# Side-chain replacements in a minibinder against a Rosa TIR domain

The target was a putative TIR domain-containing protein from Rosa.

Target sequence: MVSALSSSPSFPHSWRYDVFVSFRGEDTRYNFVDHLFSAVHHKGINTFIDSNDIKRGQELSSTLVAAIEESRICIILFSENYASSKWCLDELVKILECKHSKQQTVWPIFYKVDPSDVRNQRGAYGQALAYHEYRFHDNMPKVLCWRAALTEAANLAGWSFLDG

Starting minibinder sequence: MRRRREEDAEETKRDIKIAETIIYHLSKYLRDNGGDEDEERRRRLRRLLEVLIEILERLRRRLRRQ

This is the structural model for those sequences.
Amino acid sequence: MVSALSSSPSFPHSWRYDVFVSFRGEDTRYNFVDHLFSAVHHKGINTFIDSNDIKRGQELSSTLVAAIEESRICIILFSENYASSKWCLDELVKILECKHSKQQTVWPIFYKVDPSDVRNQRGAYGQALAYHEYRFHDNMPKVLCWRAALTEAANLAGWSFLDG
Amino acid sequence: MRRRREEDAEETKRDIKIAETIIYHLSKYLRDNGGDEDEERRRRLRRLLEVLIEILERLRRRLRRQ
């Protein structure tokens, strides 16, 4: 509830990070993509990089949530095994929430995956989401939320990957 | 037996596409946000764009040799 005595709630107006990068490290380890994001960080761009390689616990940490909320640009690298990780999908949902509430810019990038497979959850993405439907049968709203997030993010790509 | 030369060329083409995609988004962002209040962020992002263009040039040369 907004305080009755103030005109509006304050949102963070300063961005701690220039770029937040969400990706599945196992798909990119020791290749161009991994080196690119490391180089971005070392060039003095304020970058938070989440490889999603090793996860513990069931929820996004408060540090990670704050990083997403305080980043001006969020890059999502969709790769073969991105959707197989529930942590990547939870992160994706949070990024899109922040896009809608905080005017953050989101750049989807497709690495060795067809954008239509991400948009429509086919191929590896179809297999991943079918497995999540099996694992999370008692929480289908969450799985449907993941599907909607994938579709929304794929539709943000613009011209670069949408010609097929 | 695999054809490593063909696989290397296809990988280089994909890397070029990634670099081009990021360059496209960054160029558009910088044009659309010319009134961005954080001038130091704008300078950092323009430097990133210069680095990405240099990387793209190196990738294109590598592809021609493959």
């Amino acid at each position: 509830m907004v305080s009755a005595l103030s005109s509006s709630p304050s949102f963070p107006h300063s961005w701690r990070y220039d770029v937040f990068v969400s990706f599945r490290g196992e798909d990119t380890r020791y290749n161009f993509v991994d080196h690119l994001f490391s180089a971005v960080h070392h060039k003095g761009i304020n970058t938070f990089i989440d490889s999603n390689d090793i996860k513990r616990g069931q929820e996004l940490s408060s540090t990670l949530v704050a990083a997403i909320e305080e980043s001006r640009i969020c890059i999502i690298l969709f790769s073969e095994n991105y959707a197989s990780s529930k942590w990547c999908l939870d992160e994706l949902v949070k990024i899109l929430e922040c896009k809608h509430s905080k005017q953050q810019t989101v750049w989807p990038i497709f690495y060795k995956v067809d954008p239509s497979d991400v948009r429509n959850q086919r191929g590896a993405y179809g297999q991943a989401l079918a497995y999540h439907e099996y694992r999370f049968h008692d929480n289908m709203p969450k799985v449907l939320c993941w599907r909607a997030a994938l579709t929304e993010a794929a539709n943000l790509a613009g011209w670069s990957f949408l010609d097929g | 037996m695999r054809r490593r030369r063909e696989e290397d060329a296809e990988e280089t083409k994909r890397d070029i596409k990634i670099a081009e995609t990021i360059i496209y988004h960054l160029s558009k962002y910088l044009r659309d946000n010319g009134g961005d209040e954080d001038e130091e962020r704008r300078r950092r992002l323009r430097r990133l764009l210069e680095v990405l263009i240099e990387i793209l040039e190196r990738l294109r040369r590598r592809l021609r040799r493959q």

All structures and binding outcomes described here came from computational prediction, and none was measured.

## Helix 1 along target W107 and F32

The first candidate carried L26I in the binder's helix 1, and predicted affinity decreased sharply. L26 had rested against target W107, whereas the isoleucine version could not be placed reliably on the target. Isoleucine is just as hydrophobic but branches closer to the backbone, so shape may have mattered here. The starting design remained the incumbent, the best design so far.

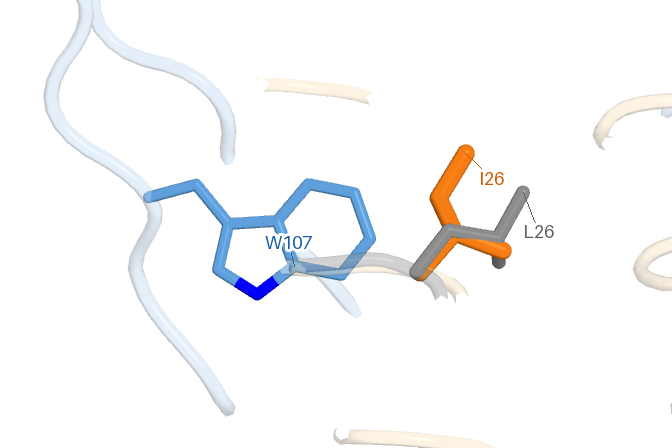
L26I overlaid on the earlier pose beside target W107, with the old side chain in gray, the new one in orange and target residues in blue. Throughout, dashed lines are the polar contacts of just the one model drawn; the text follows the consensus of the predictions, so the two can differ.

With L26A at the same position, the binder was predicted to bind far more weakly. No dependable complex emerged. A methyl group probably could not cover the surface of target W107 that leucine had reached, and L26 stayed.

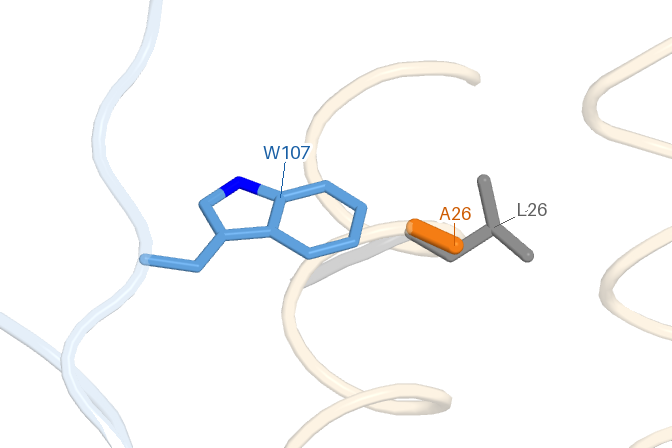
Binder replacement L26A beside target W107.

Next came H25Y, which greatly increased predicted affinity. Histidine had leaned on target W107. Tyrosine kept that contact, reached target P108 and formed a hydrogen bond to its backbone, while binder E37 gained a salt bridge to target R72. The longer aromatic side chain plausibly suited this strand by covering nonpolar surface and bringing a hydroxyl within reach of the main chain. This candidate became the incumbent.

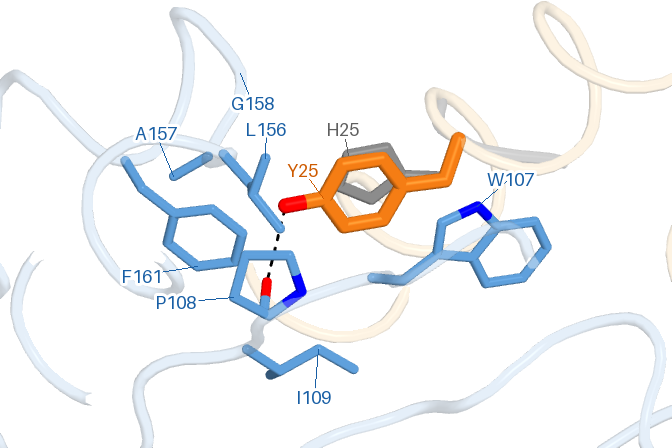
H25Y among target residues including W107, P108 and I109.

The D15Q candidate was predicted to bind much worse than the new incumbent and was dropped. D15 had lain against target F32, and with glutamine the binding arrangement became uncertain. The replacement removed a negative charge from helix 1, but the contact with phenylalanine did not explain so large a loss.

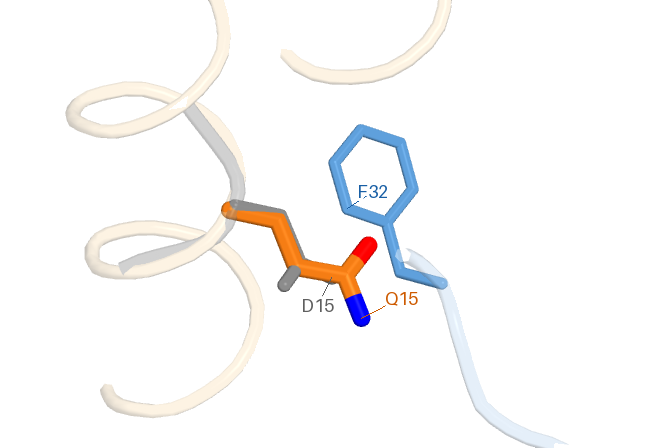
D15Q superimposed on the earlier pose, next to target F32.

Combining T21Q, Y25A and R41M produced a large decrease in predicted affinity. In the incumbent, T21 had touched target F161, Y25 had engaged target W107 and P108, and R41 on helix 2 had made a salt bridge to target D18 and a hydrogen bond to the backbone of target W15. The candidate had no trustworthy placement and was discarded. Losing either the ring or the charge could have been costly, but the effects could not be separated.

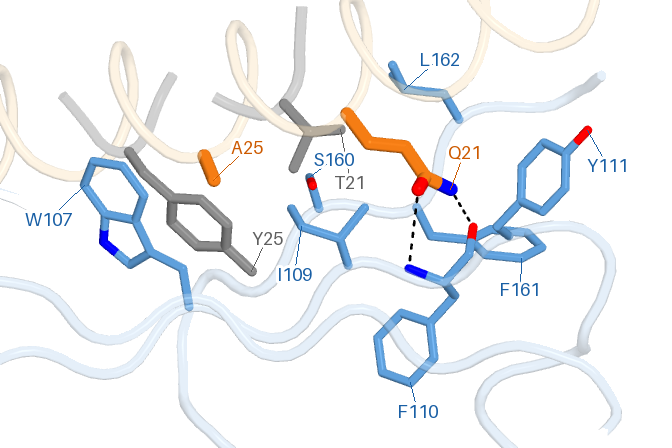
Y25A and T21Q with nearby target residues, including W107, I109 and F161.

## The patch around target R72 and I73

Y29L, farther along helix 1, was predicted to bind much more weakly. Tyrosine had spread across target R72, I73, T105 and W107 and hydrogen-bonded to that arginine. Leucine retained only target I73 and W107, and a new contact between binder I55 and target L36 did not compensate. This patch seemed to need a broad, flat side chain, and Y29 was retained.

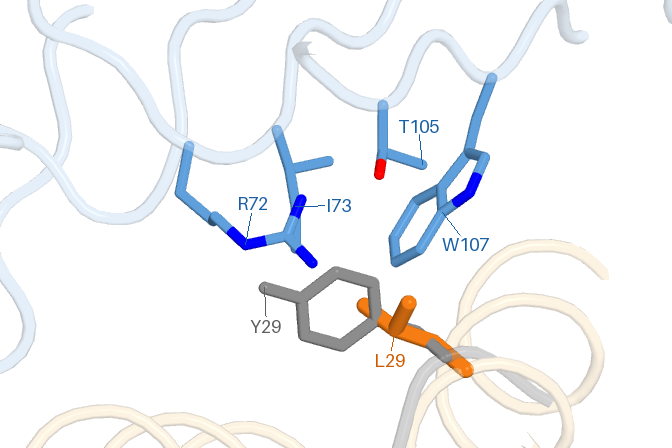
Y29L facing target R72, I73, T105 and W107.

Another candidate brought together E37D, R41M and R47E, and its predicted affinity decreased steeply. Previously, loop residue E37 had paired with target R72, R41 had engaged target W15, D18 and R72, and R47 on helix 2 had hydrogen-bonded to the backbone of target K43. No convincing bound structure remained, so the incumbent stood. Methionine cannot form arginine's salt bridge, which made R41M a suspect, although it was never tested alone.

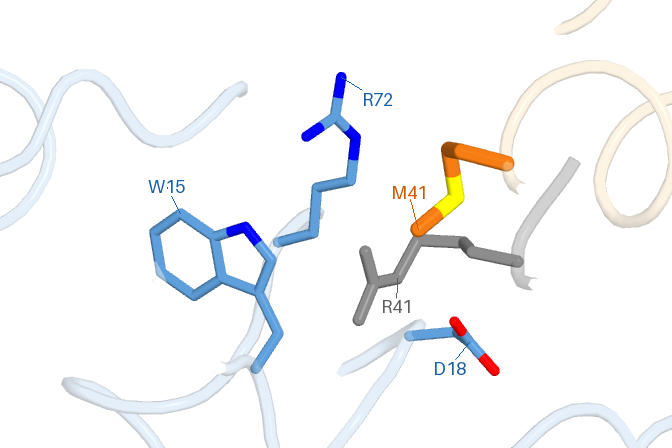
R41M near target W15, D18 and R72.

Back on helix 1, L26Q left the binder predicted to bind far worse. The leucine contact with target W107 gave way to an ill-defined complex, perhaps because a polar amide was a poor partner for that surface. Taken with the isoleucine and alanine results, this suggested that leucine's size, shape and hydrophobicity all counted.

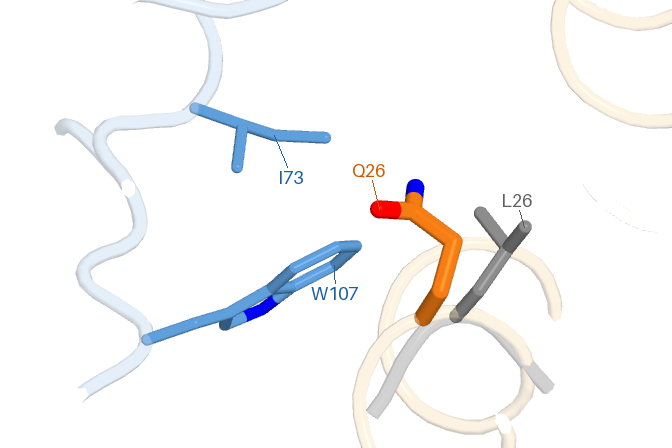
L26Q laid over the earlier pose, with target I73 and W107.

## Both helices against the target's strands

L48F, in helix 2, was predicted to bind more tightly. Leucine had contacted target V40 and I45, and phenylalanine held on to both while extending to V19 on a target strand. Nearby, binder R44 picked up target N46 and binder R47 picked up target I45. The ring probably filled this hydrophobic site more completely. The incumbent now carried both H25Y and L48F.

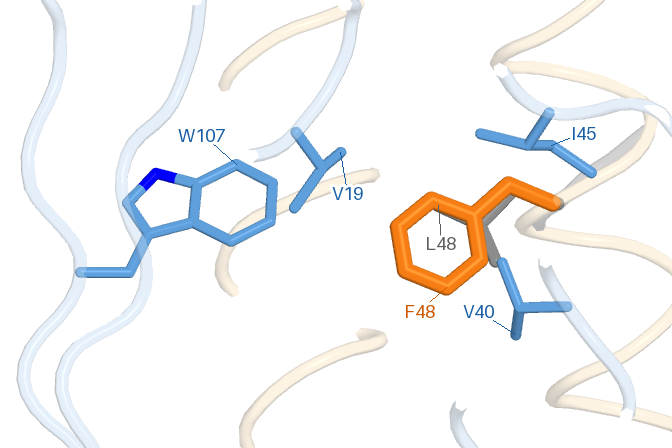
L48F amid target V19, V40, I45 and W107.

Predicted affinity was essentially unchanged by Y29F. Phenylalanine gave up the hydrogen bond to target R72 but still covered target R72, I73, T105 and W107. Binder N33 now hydrogen-bonded to that arginine, and binder E37 settled against it. Set beside Y29L, this implied that the ring mattered more than its hydroxyl. The incumbent kept tyrosine.

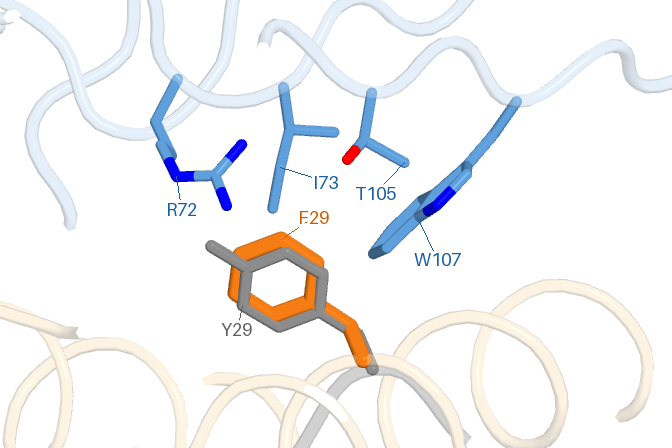
Y29F alongside target R72, I73, T105 and W107.

The T21S candidate was predicted to bind about as well as the incumbent and was not adopted. At this stage T21 on helix 1 only grazed target I109 and L162, and serine similarly brushed target I109 and F161. Binder R44 also gained contact with target I45. Threonine's extra methyl group apparently contributed little.

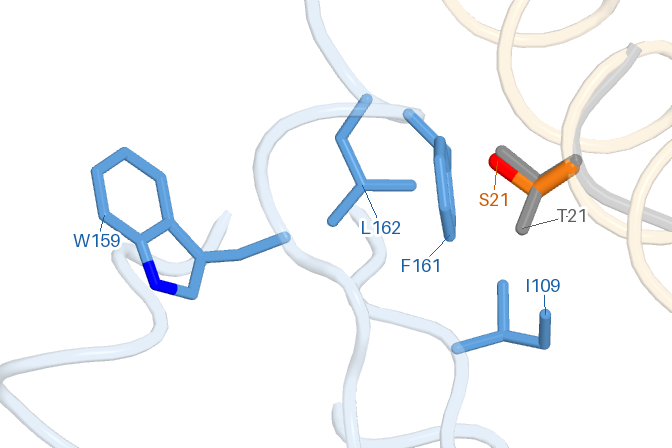
T21S near target I109, W159, F161 and L162.

When L26I, D36N and L45I were made together, predicted affinity decreased greatly. I26 still met target W107, but the binder shifted, and its Y29 lost hold of target R72 and I73. Binder position 45 also lost its contact with target I73, while position 36 had no stable partner before or after. L26I had already been damaging alone and might have accounted for the result, leaving the cost of the other replacements unknown. None was kept.

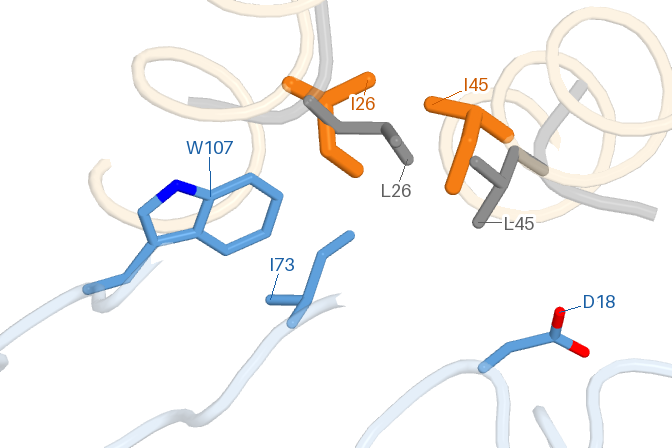
Binder replacements L26I and L45I with target D18, I73 and W107.

## Helix 1 near target K112 and F161

A candidate combining D8E, R14A and D15Q was predicted to bind better. R14 had held its positive charge close to that of target K112, whereas alanine fitted against target Y111 and K112 without that conflict. Q15 touched target F32 as aspartate had, and position 8 made no lasting contact in either form. Binder E11 gained a contact with target R29 and a hydrogen bond to target Y111, and binder I18 reached target L77. On helix 2, R44 let go of target N46 and I55 of target F32.

Relief of charge repulsion was a plausible explanation, though no candidate isolated R14A. D15Q had been very unfavorable alone in an earlier incumbent, so its effect appeared to depend on the surrounding sequence. All three replacements passed into the new incumbent.

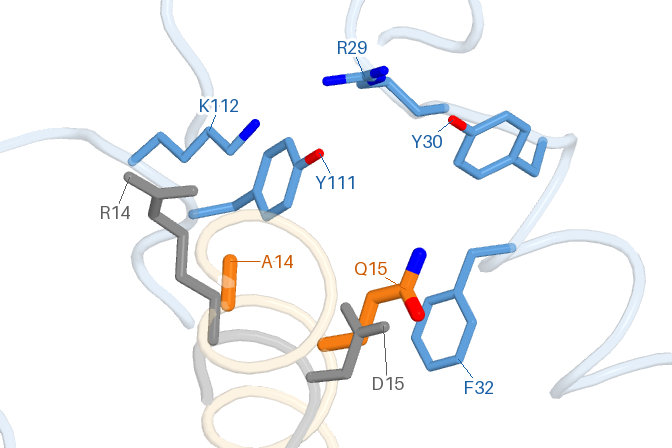
R14A and D15Q with target R29, Y30, F32, Y111 and K112.

Y24L made no appreciable difference to predicted affinity. Tyrosine had lain against target F161, and leucine found no consistent partner. That aromatic contact therefore looked dispensable, unlike the coverage provided by binder Y29. The incumbent was unchanged.

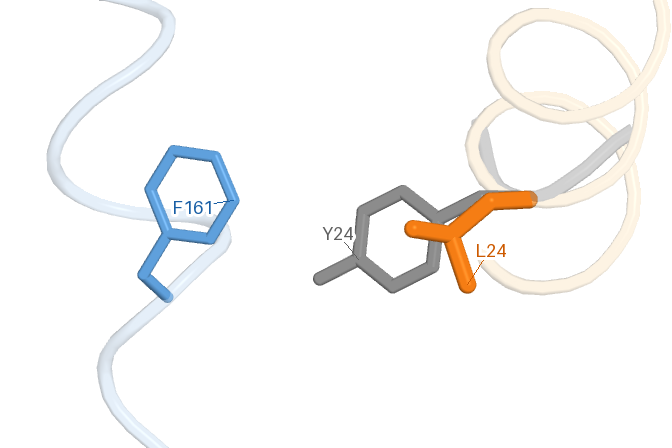
Y24L next to target F161.

## Helix 2 and the connecting loop

With R47H, F48Q and V51I together, the binder was predicted to bind far more weakly. R47 had engaged target K43 and I45, F48 had nestled among target V19, F37, V40 and I45, and V51 had met target A39, V40 and K43. The candidate lacked a credible binding mode and was set aside. Putting a polar glutamine into the hydrophobic cluster was a likely liability, but the other replacements could also have contributed.

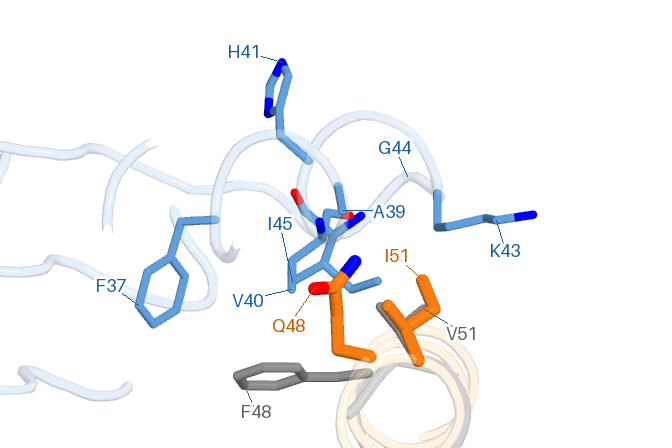
F48Q and V51I overlaid on the earlier pose, with target residues including F37, V40, K43 and I45.

After E37I in the binder's loop, predicted affinity stayed about level. The salt bridge to target R72 disappeared, and isoleucine made no regular contact in its place. Binder Y29 also lost its hydrogen bond and packing with that arginine, and binder R44 parted from target I45. Interactions with target R72 thus seemed to add little net benefit, possibly because water competes well for such polar groups. E37 stayed.

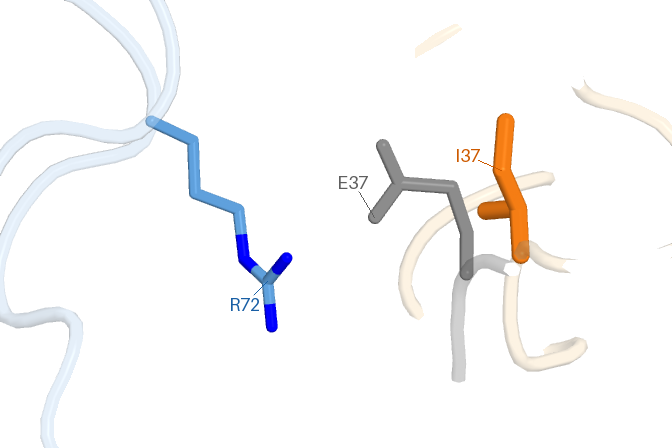
E37I beside target R72.

The I55L candidate was predicted to bind about as tightly as the incumbent. Isoleucine had touched target L36, and leucine reached target F32 as well. Binder L52 gained target L36, while binder V51 lost target A39. This looked like a redistribution of similar hydrophobic contacts, and the replacement was not carried forward.

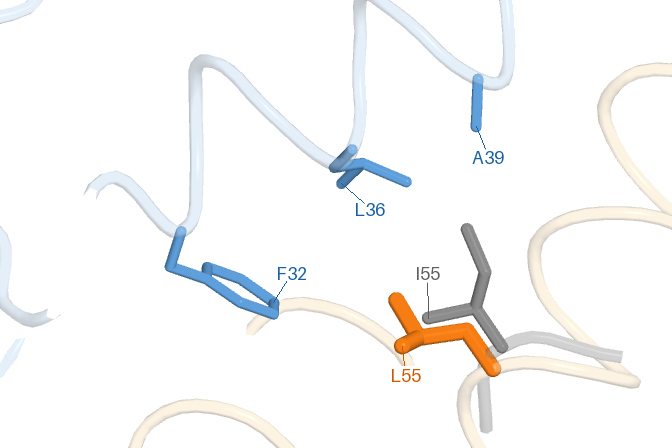
I55L facing target F32, L36 and A39.

R47I left predicted affinity roughly where it had been. Isoleucine preserved the contacts with target K43 and I45 but lost arginine's hydrogen bond to the backbone of target K43, and binder L52 again met target L36. Nonpolar contact appeared sufficient at this position, though the incumbent retained R47.

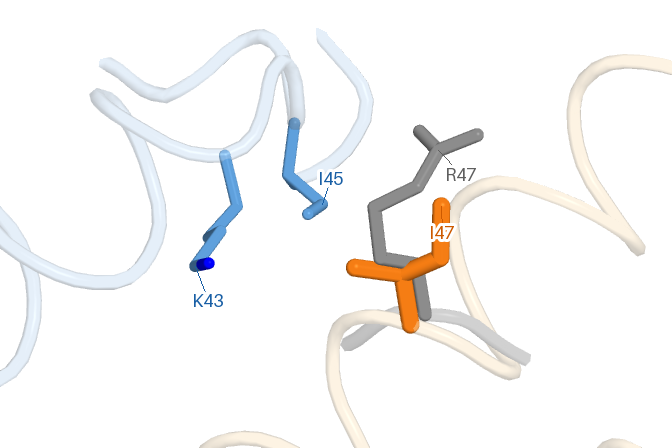
R47I against target K43 and I45.

For F48M, predicted binding was comparable to the incumbent's. Methionine kept target V19, V40 and I45 but not target F37. Elsewhere, binder L52 gained target L36 and binder I22 lost target W107. Both methionine and phenylalanine reached target V19, which the original leucine had not, so hydrophobic reach may have mattered more than aromaticity. F48 remained in place.

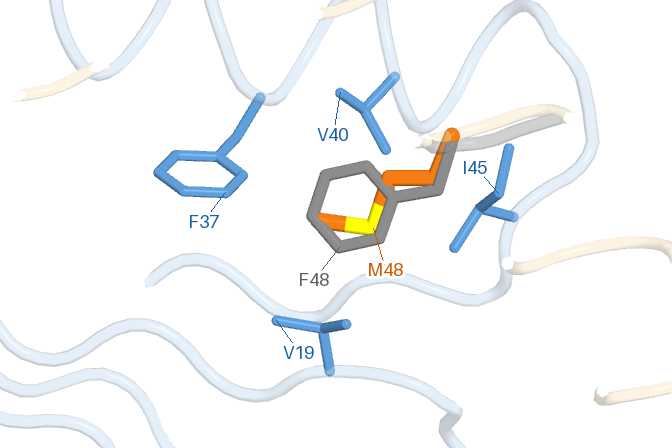
F48M among target V19, F37, V40 and I45.

## The interface as a whole

The best design overall carried D8E, R14A, D15Q, H25Y and L48F. It was predicted to bind far better than the starting design, and its interface was modelled with confidence.

Final sequence: MRRRREEEAEETKAQIKIAETIIYYLSKYLRDNGGDEDEERRRRLRRFLEVLIEILERLRRRLRRQ

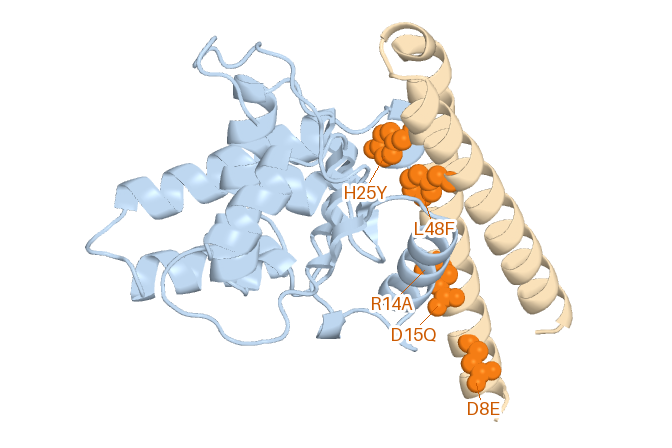
The whole final complex, with the target in pale blue, the binder in pale orange and side chains that differ from the start as orange spheres.

On helix 1, the predictions favored a closely fitted group of side chains around target W107. This meant tyrosine at binder position 25 to reach the backbone of target P108, leucine at 26, and an aromatic ring, either tyrosine or phenylalanine, at 29. Near target Y111 and K112 they favored a small, neutral residue at binder position 14, although that evidence came only in combination with E8 and Q15.

On helix 2, they favored phenylalanine or methionine at position 48, long and hydrophobic enough to span target V19, V40 and I45. Keeping binder R41 opposite target D18 and binder L45 against target I73 looked prudent, though neither was tested separately. Binder positions 21, 24, 37, 47 and 55 each tolerated the single replacement tried there.

The changes to avoid, according to the predictions, were isoleucine, alanine or glutamine at binder position 26, loss of the ring at 29, and D15Q on its own. Less directly, they also argued against alanine at 25, a polar side chain at 48 and a positive charge beside target K112.